Fitting a minibinder to a strand edge on CLUMA_CG012126

An exposed strand edge poses a double chemical problem: a partner must pair with its backbone and also suit the side chains around it, some aromatic or greasy, others charged. The target here is CLUMA_CG012126, isoform A, from Chironomidae, possibly one domain of it. All structures and binding outcomes below are computed, and none has been checked by experiment.

Target sequence: MNNIMGNEASEFHKQCLEAHNAYRKKHKVASLKLDKELCIYAQEWADSIAAKSVMQHRSNSKYGENIYYFYSSDPNHKVHGKDAVDVWYDEIKQHTFGVEPKTMGTGHFTQVVWKDSKHLGVGVSKNSKNQVFVVCNYDPPGNYVGRYKENVPKVGGF

Starting binder sequence: MKRVLEGKNYEVEIEDEEDEVVLNIRARLTRKEFRKLAERLKEVAKELGVDEYEFRSQMAFLAGFFGESGQPANITVRLPKAKKR

Computed backbone of the complex, before any changes:
Amino acid sequence: MNNIMGNEASEFHKQCLEAHNAYRKKHKVASLKLDKELCIYAQEWADSIAAKSVMQHRSNSKYGENIYYFYSSDPNHKVHGKDAVDVWYDEIKQHTFGVEPKTMGTGHFTQVVWKDSKHLGVGVSKNSKNQVFVVCNYDPPGNYVGRYKENVPKVGGF
Amino acid sequence: MKRVLEGKNYEVEIEDEEDEVVLNIRARLTRKEFRKLAERLKEVAKELGVDEYEFRSQMAFLAGFFGESGQPANITVRLPKAKKR
């Protein structure tokens, strides 16, 4: 059984999953399920990039990956699991449905709603500089070239 | 109150709050392109009374993100306004 990273981490995972699934429901795609091993995987990377103070995708990953960076000088400011997902999803306003994207400017949104993705892993890490890194991994990965039309429906579905 | 600063491959939503300014940055930029964005943000930050040290520190950190990566970045930075006595 995968470890829960403390009570706040458990609430963070739930919030992150619920936010994904609320958006996916709007697009009529199936809900994601949290996968404990994928959460461990995501957390390892979140801890690594927080320790290094860099924003960088994991090398040689077989999973999709969204990363969100947050900073506040106020150490009491909390990041909730929904916050990253809202920012990723907001890329929808730049997305053109029915065609292959020409840039990756909406790639976080398309991963959030990617029809064929089934499992979600969530990691979050805060370093001593008040930098917060949220990592989500997706299995199967999204953002396959040539597959956007069949995996990224409009609001209301295909 | 929100402003939007946008250009090729980026959009920044700027929220001017009582004690801080929030930058919501969505960007896919080279380091050189980010530095140009940072110069545009510097003028807005100065206008809105953002603490110069905090602004420069976060822009320097973010420039490191945009090296050779083509990765889209979603970033929220809350910057305090300069202290009042």

The binder's fourth strand pairs with the target backbone at Y69 and Y71, while its second helix lies against the side chains nearby. Mutations always refer to the binder, and each variant is built on the running best, initially the starting design.

The first variant combines A73P and I75D in the pairing strand, where A73 grazes target M55 and H108 and I75 rests on target Y69. By the model's reckoning, it is a weaker binder than the running best. P73 meets target M55 and I67, and D75 stays on Y69. Proline suits strands poorly and a carboxylate is costly to bury, so either could be responsible.

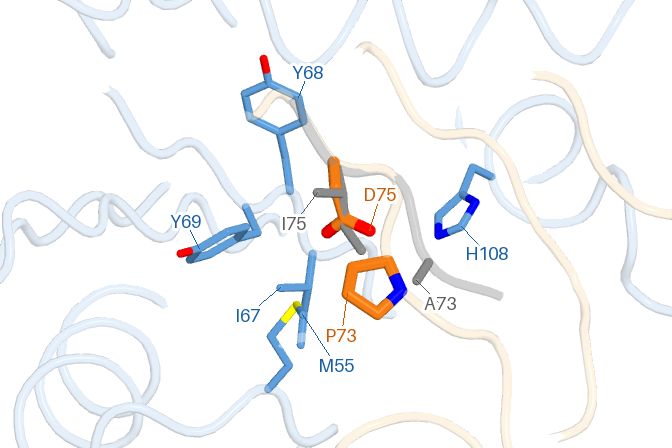
I75D and A73P near target M55, I67, Y69 and H108, with old side chains gray, new ones orange and target residues blue. Throughout, dashed lines are the polar contacts of just the one model drawn; the text follows the consensus of the predictions, so the two can differ.

Next come E54K and V77I. Helix residue E54 hydrogen-bonds to target Y71, which strand residue V77 also touches. Relative to the running best, the pair makes the predicted interaction neither stronger nor weaker, and is not kept. K54 loses the bond and only brushes target S73, while I77 reaches both Y69 and Y71. The changes may cancel, or both may matter little.

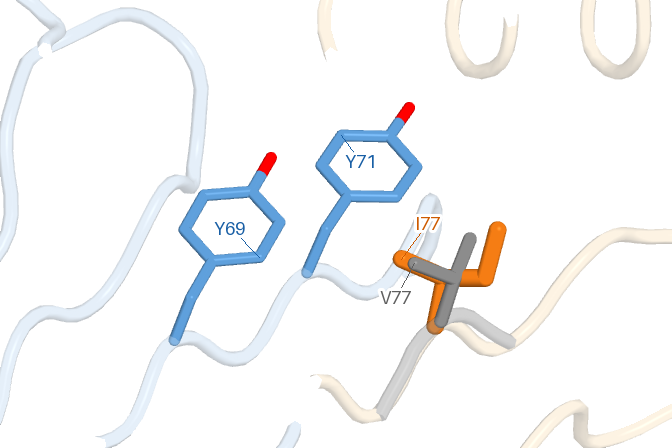
V77I beside target Y69 and Y71.

F61W and I75F enlarge two side chains: F61, on the helix against target S53, Y69, Q131 and F133, and I75, on Y69. With both introduced, predicted affinity falls. W61 adds hydrogen bonds to target S53 and F75 reaches M55, but binder E11 loses its salt bridge to target K93. The extra bulk may shift the binder's seating.

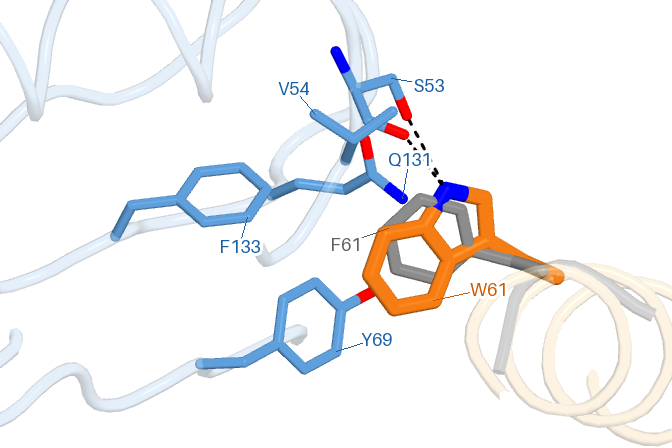
F61W among target S53, V54, Y69, Q131 and F133.

F61Y alters the same helix position, alongside N74Q. Strand residue N74 pairs with the backbone of target Y69, touches V87 and W88, and hydrogen-bonds to H108. The model suggests that this variant is a tighter binder, and it becomes the running best. Y61 now lies against target S53 and K129. Q74 keeps the pairing and packing but hydrogen-bonds to target E91 instead, plausibly through its longer reach. Neither mutation can be credited alone.

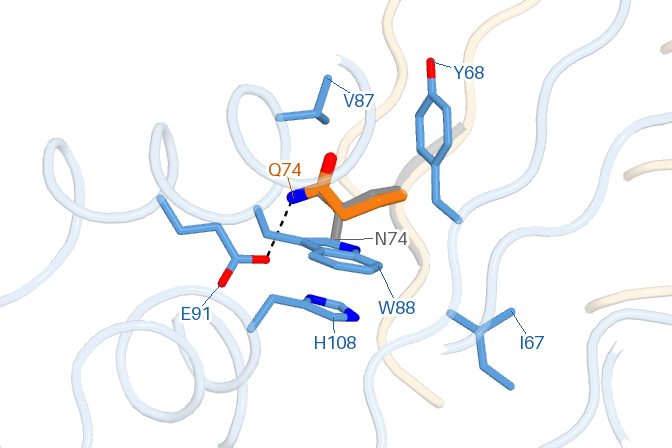
N74Q near target V87, W88, E91 and H108.

F65I replaces a helix ring that covers target V54, M55, Y69 and F133. With it included, the binder is expected to underperform the running best by a wide margin. I65 retains only M55 and Y69, so the shorter, branched side chain probably leaves this hydrophobic patch underfilled.

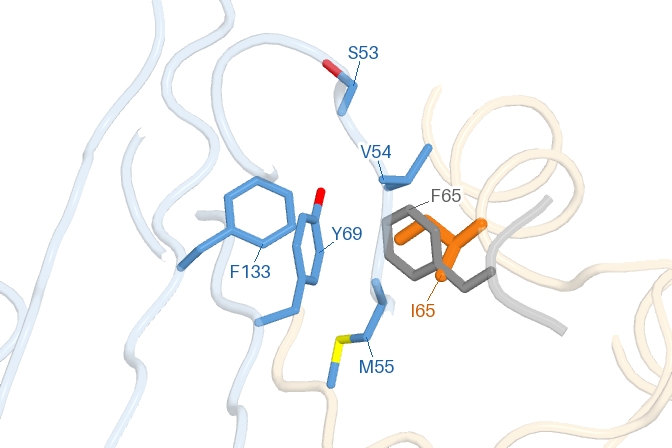
F65I facing target V54, M55, Y69 and F133.

F65I is then paired with T76V. Strand residue T76 hydrogen-bonds to target Y68, touches F70 and pairs with the backbone at Y69 and Y71. Predicted call: greatly reduces binding. V76 keeps the packing and pairing but lacks the hydroxyl that bonded to Y68. I65 again misses V54 and F133, and F65I alone does comparable harm, so the cost of T76V is hidden.

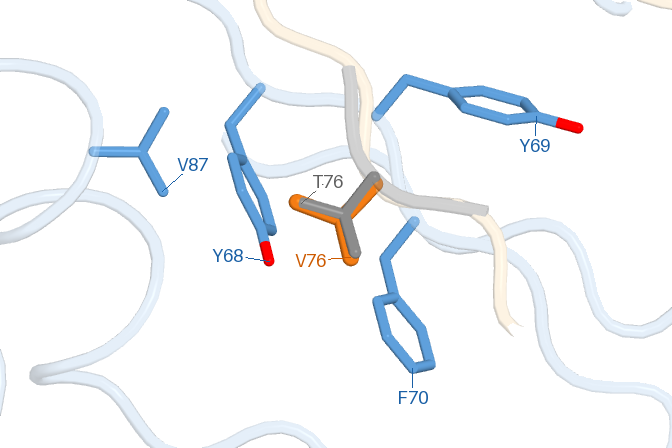
T76V beside target Y68, Y69 and F70.

Another variant joins F65I to Q71I, at a loop position with no persistent target contact in the running best. By the model's reckoning, it is a weaker binder. I65 shows the same reduced coverage, while I71 settles against target M55. The drop is smaller than with F65I alone, so this greasy contact may partly compensate.

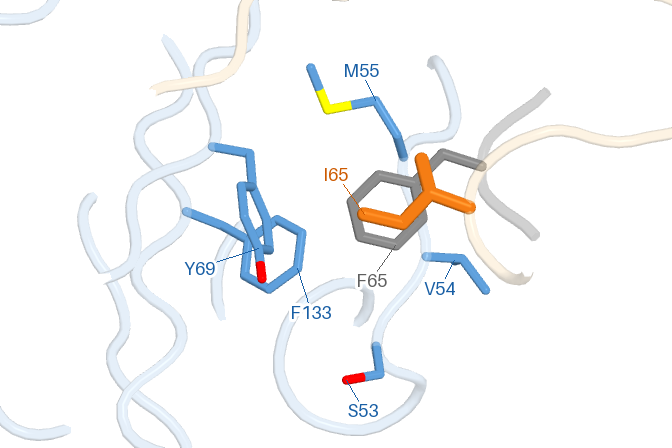
F65I near target S53, V54, M55, Y69 and F133.

R28E and A73L change a loop arginine lying against target T103 and a strand alanine touching target M55. Together they make the predicted interaction stronger, and both enter the running best. E28 only skims target G105, L73 stays on M55, and binder Q58 loses its hydrogen bond to target Y69. Leucine may cover the methionine more fully, but the contacts do not clearly explain the gain.

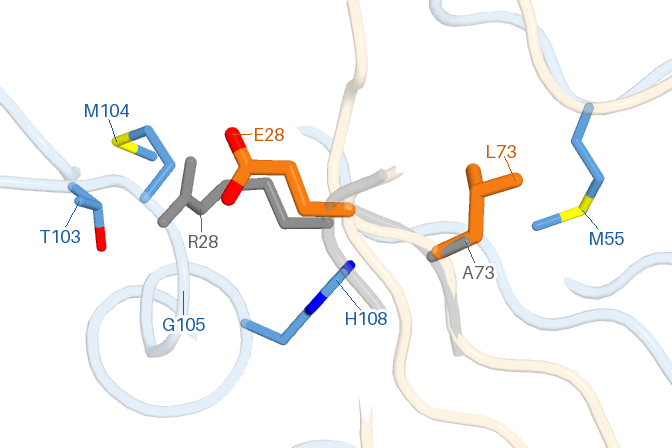
A73L and R28E near target M55, T103, M104 and G105.

R26N comes with V77L. R26, on the third strand, lies against target E91 and near the like charge of K93, while V77 touches target Y71. With these introduced, predicted affinity falls sharply. N26 hardly reaches target E91 and Q94, and L77 moves from Y71 to Y69. Binder Q58 regains its bond to Y69 and binder L79 meets Y71. Losing a long cation beside E91 may be costly, as may losing a strand-favoring valine.

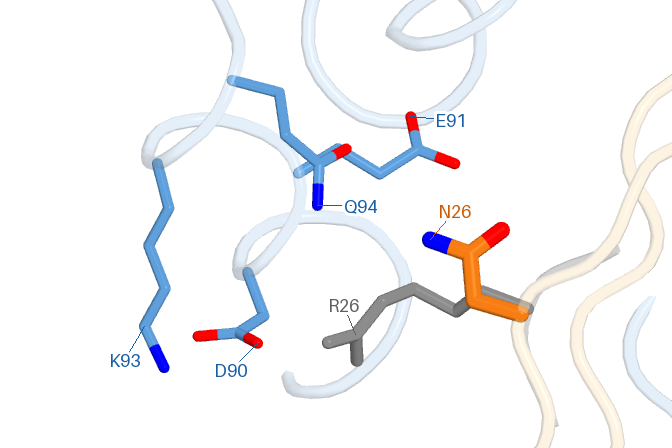
R26N near target D90, E91, K93 and Q94.

R26T and I75M replace that arginine beside target E91 and the isoleucine on target Y69. They likely make a far looser binder, according to the prediction. The model cannot place this variant reliably, so there are no new contacts to interpret and the blame cannot be divided.

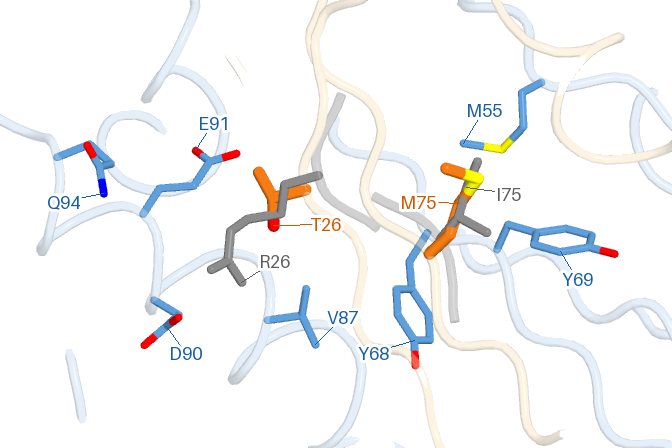
I75M and R26T with target M55, Y69, D90, E91 and Q94.

F65I now accompanies R78L. F65 here also reaches target S53, and strand residue R78 lies along target F70, S72 and H77 while pairing with Y71. With both included, the binder is expected to fall far short of the running best. L78 preserves the arginine's contacts, whereas I65 again holds only M55 and Y69, making the lost ring the likelier cause.

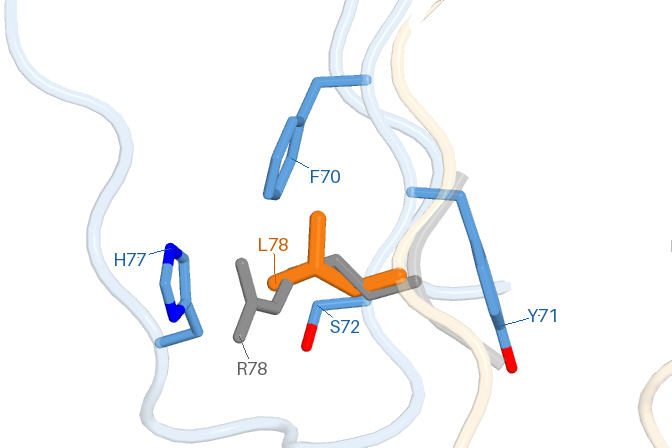
R78L beside target F70, Y71, S72 and H77.

F65Y adds a hydroxyl to the ring covering that patch, and L73I reshapes the leucine on target M55. Predicted call: greatly reduces binding. I73 still touches M55, but Y65 keeps only V54 and M55, losing S53, Y69 and F133. The hydroxyl may fit poorly here and displace the ring, although L73I could contribute.

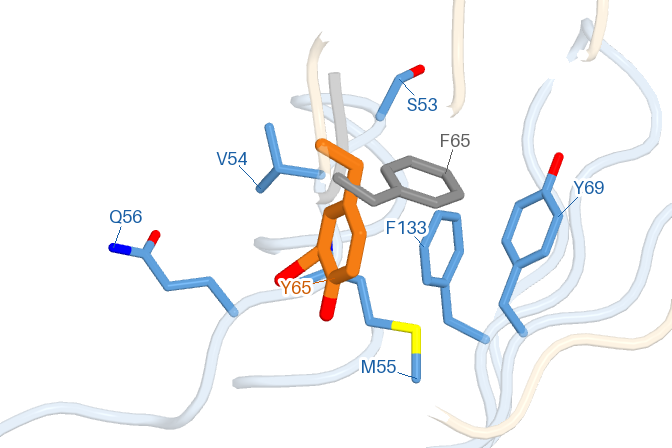
F65Y among target S53, V54, M55, Y69 and F133.

I75Y alone replaces the strand isoleucine resting on target Y69. By the model's reckoning, the variant is a much weaker binder. No trustworthy bound arrangement emerges. A large, polar-tipped ring may not fit here, and the results with aspartate, phenylalanine and methionine are consistent with a preference for a compact, branched hydrophobe.

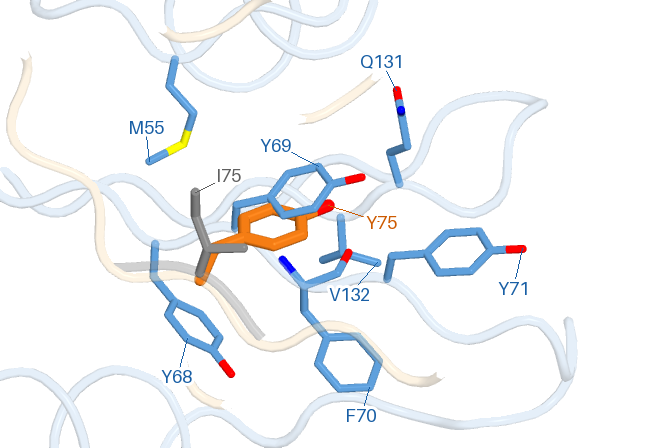
I75Y laid onto the earlier design's pose, near target M55, Y69 and Y71.

Y61R changes the helix tyrosine, which by now touches only target K129. It makes the predicted interaction stronger and joins the running best. R61 stays against K129 and hydrogen-bonds to its backbone. Elsewhere, binder I75 gains target M55 and binder E54 loses its bond to target Y71. Arginine's length probably lets it reach the backbone carbonyl, which may outweigh the lysine's like charge.

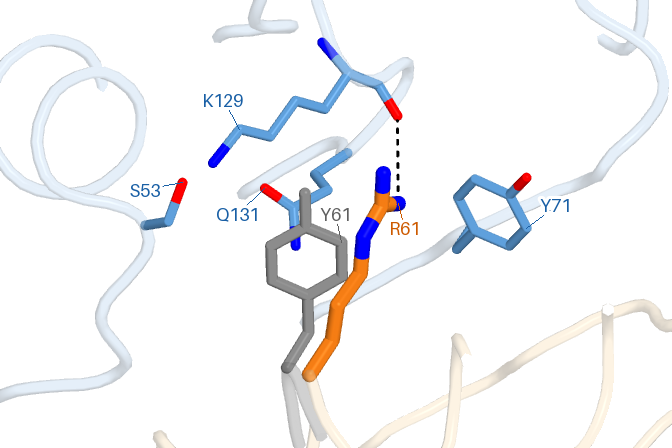
Y61R near target S53, Y71, K129 and Q131.

P72Q replaces the loop proline that sits on target M104, just before the pairing strand. With it introduced, predicted affinity falls. Q72 makes only glancing contact with target E91, M104, G105 and H108. Binder Q71 gains target H57, but binder I75 loses M55 and binder R78 loses its backbone bond to target S73. Proline's rigidity may help position the whole strand.

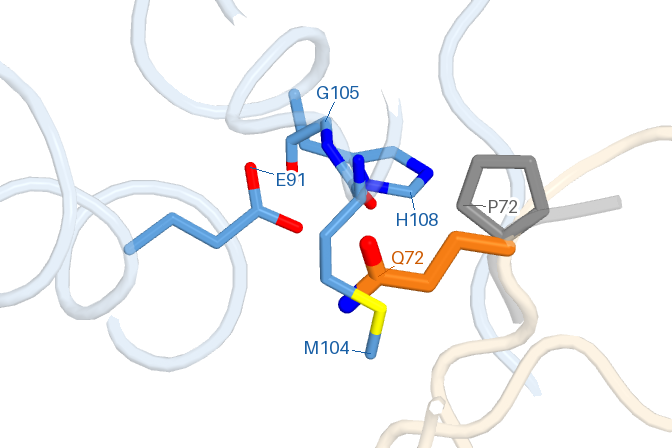
P72Q near target E91, M104, G105 and H108.

R61L and T76V replace the residues that hydrogen-bond to the target's K129 backbone and to Y68. The modelled result is a looser binder. L61 merely grazes target Q131, and V76 keeps its pairing without the Y68 bond. Binder P72 and R78 also lose target M104 and S73, respectively. Both new side chains lack polar groups, and either lost hydrogen bond could matter.

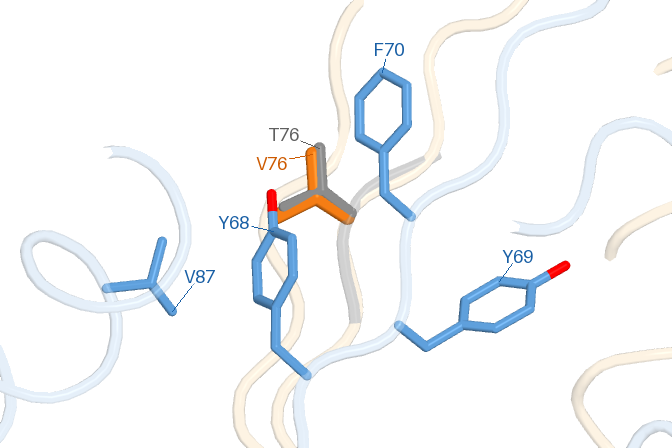
T76V against target Y68, Y69 and F70.

The overall best is the Y61R variant, which differs from the start by R28E, F61R, A73L and N74Q. It is predicted to bind far better than the starting design, with a confidently modelled interface.

Final binder sequence: MKRVLEGKNYEVEIEDEEDEVVLNIRAELTRKEFRKLAERLKEVAKELGVDEYEFRSQMARLAGFFGESGQPLQITVRLPKAKKR

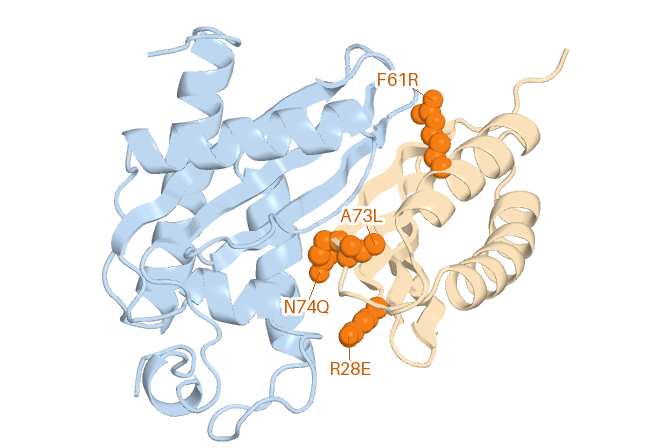
The final complex, with the target pale blue, the binder pale orange and side chains that differ from the start as orange spheres.

The predictions favor a binder strand, positions 74 to 78, paired with target Y69, Y71 and S73. Beside it they favor phenylalanine at binder position 65 over target V54, M55, Y69 and F133, isoleucine at 75 on M55 and Y69, proline at 72 on M104, and arginine at 61 reaching the K129 backbone.

Support is less direct for binder L73 on target M55, Q74 bonding to target E91, R26 beside E91, T76 bonding to target Y68, and E28, since these were only changed in pairs. Binder E11 and E13 form salt bridges with target K93 but were never varied. The predictions argue against shrinking the ring at 65, putting tyrosine at 75 or replacing proline 72 with glutamine, and more tentatively against tyrosine at 65 or a short side chain at 26.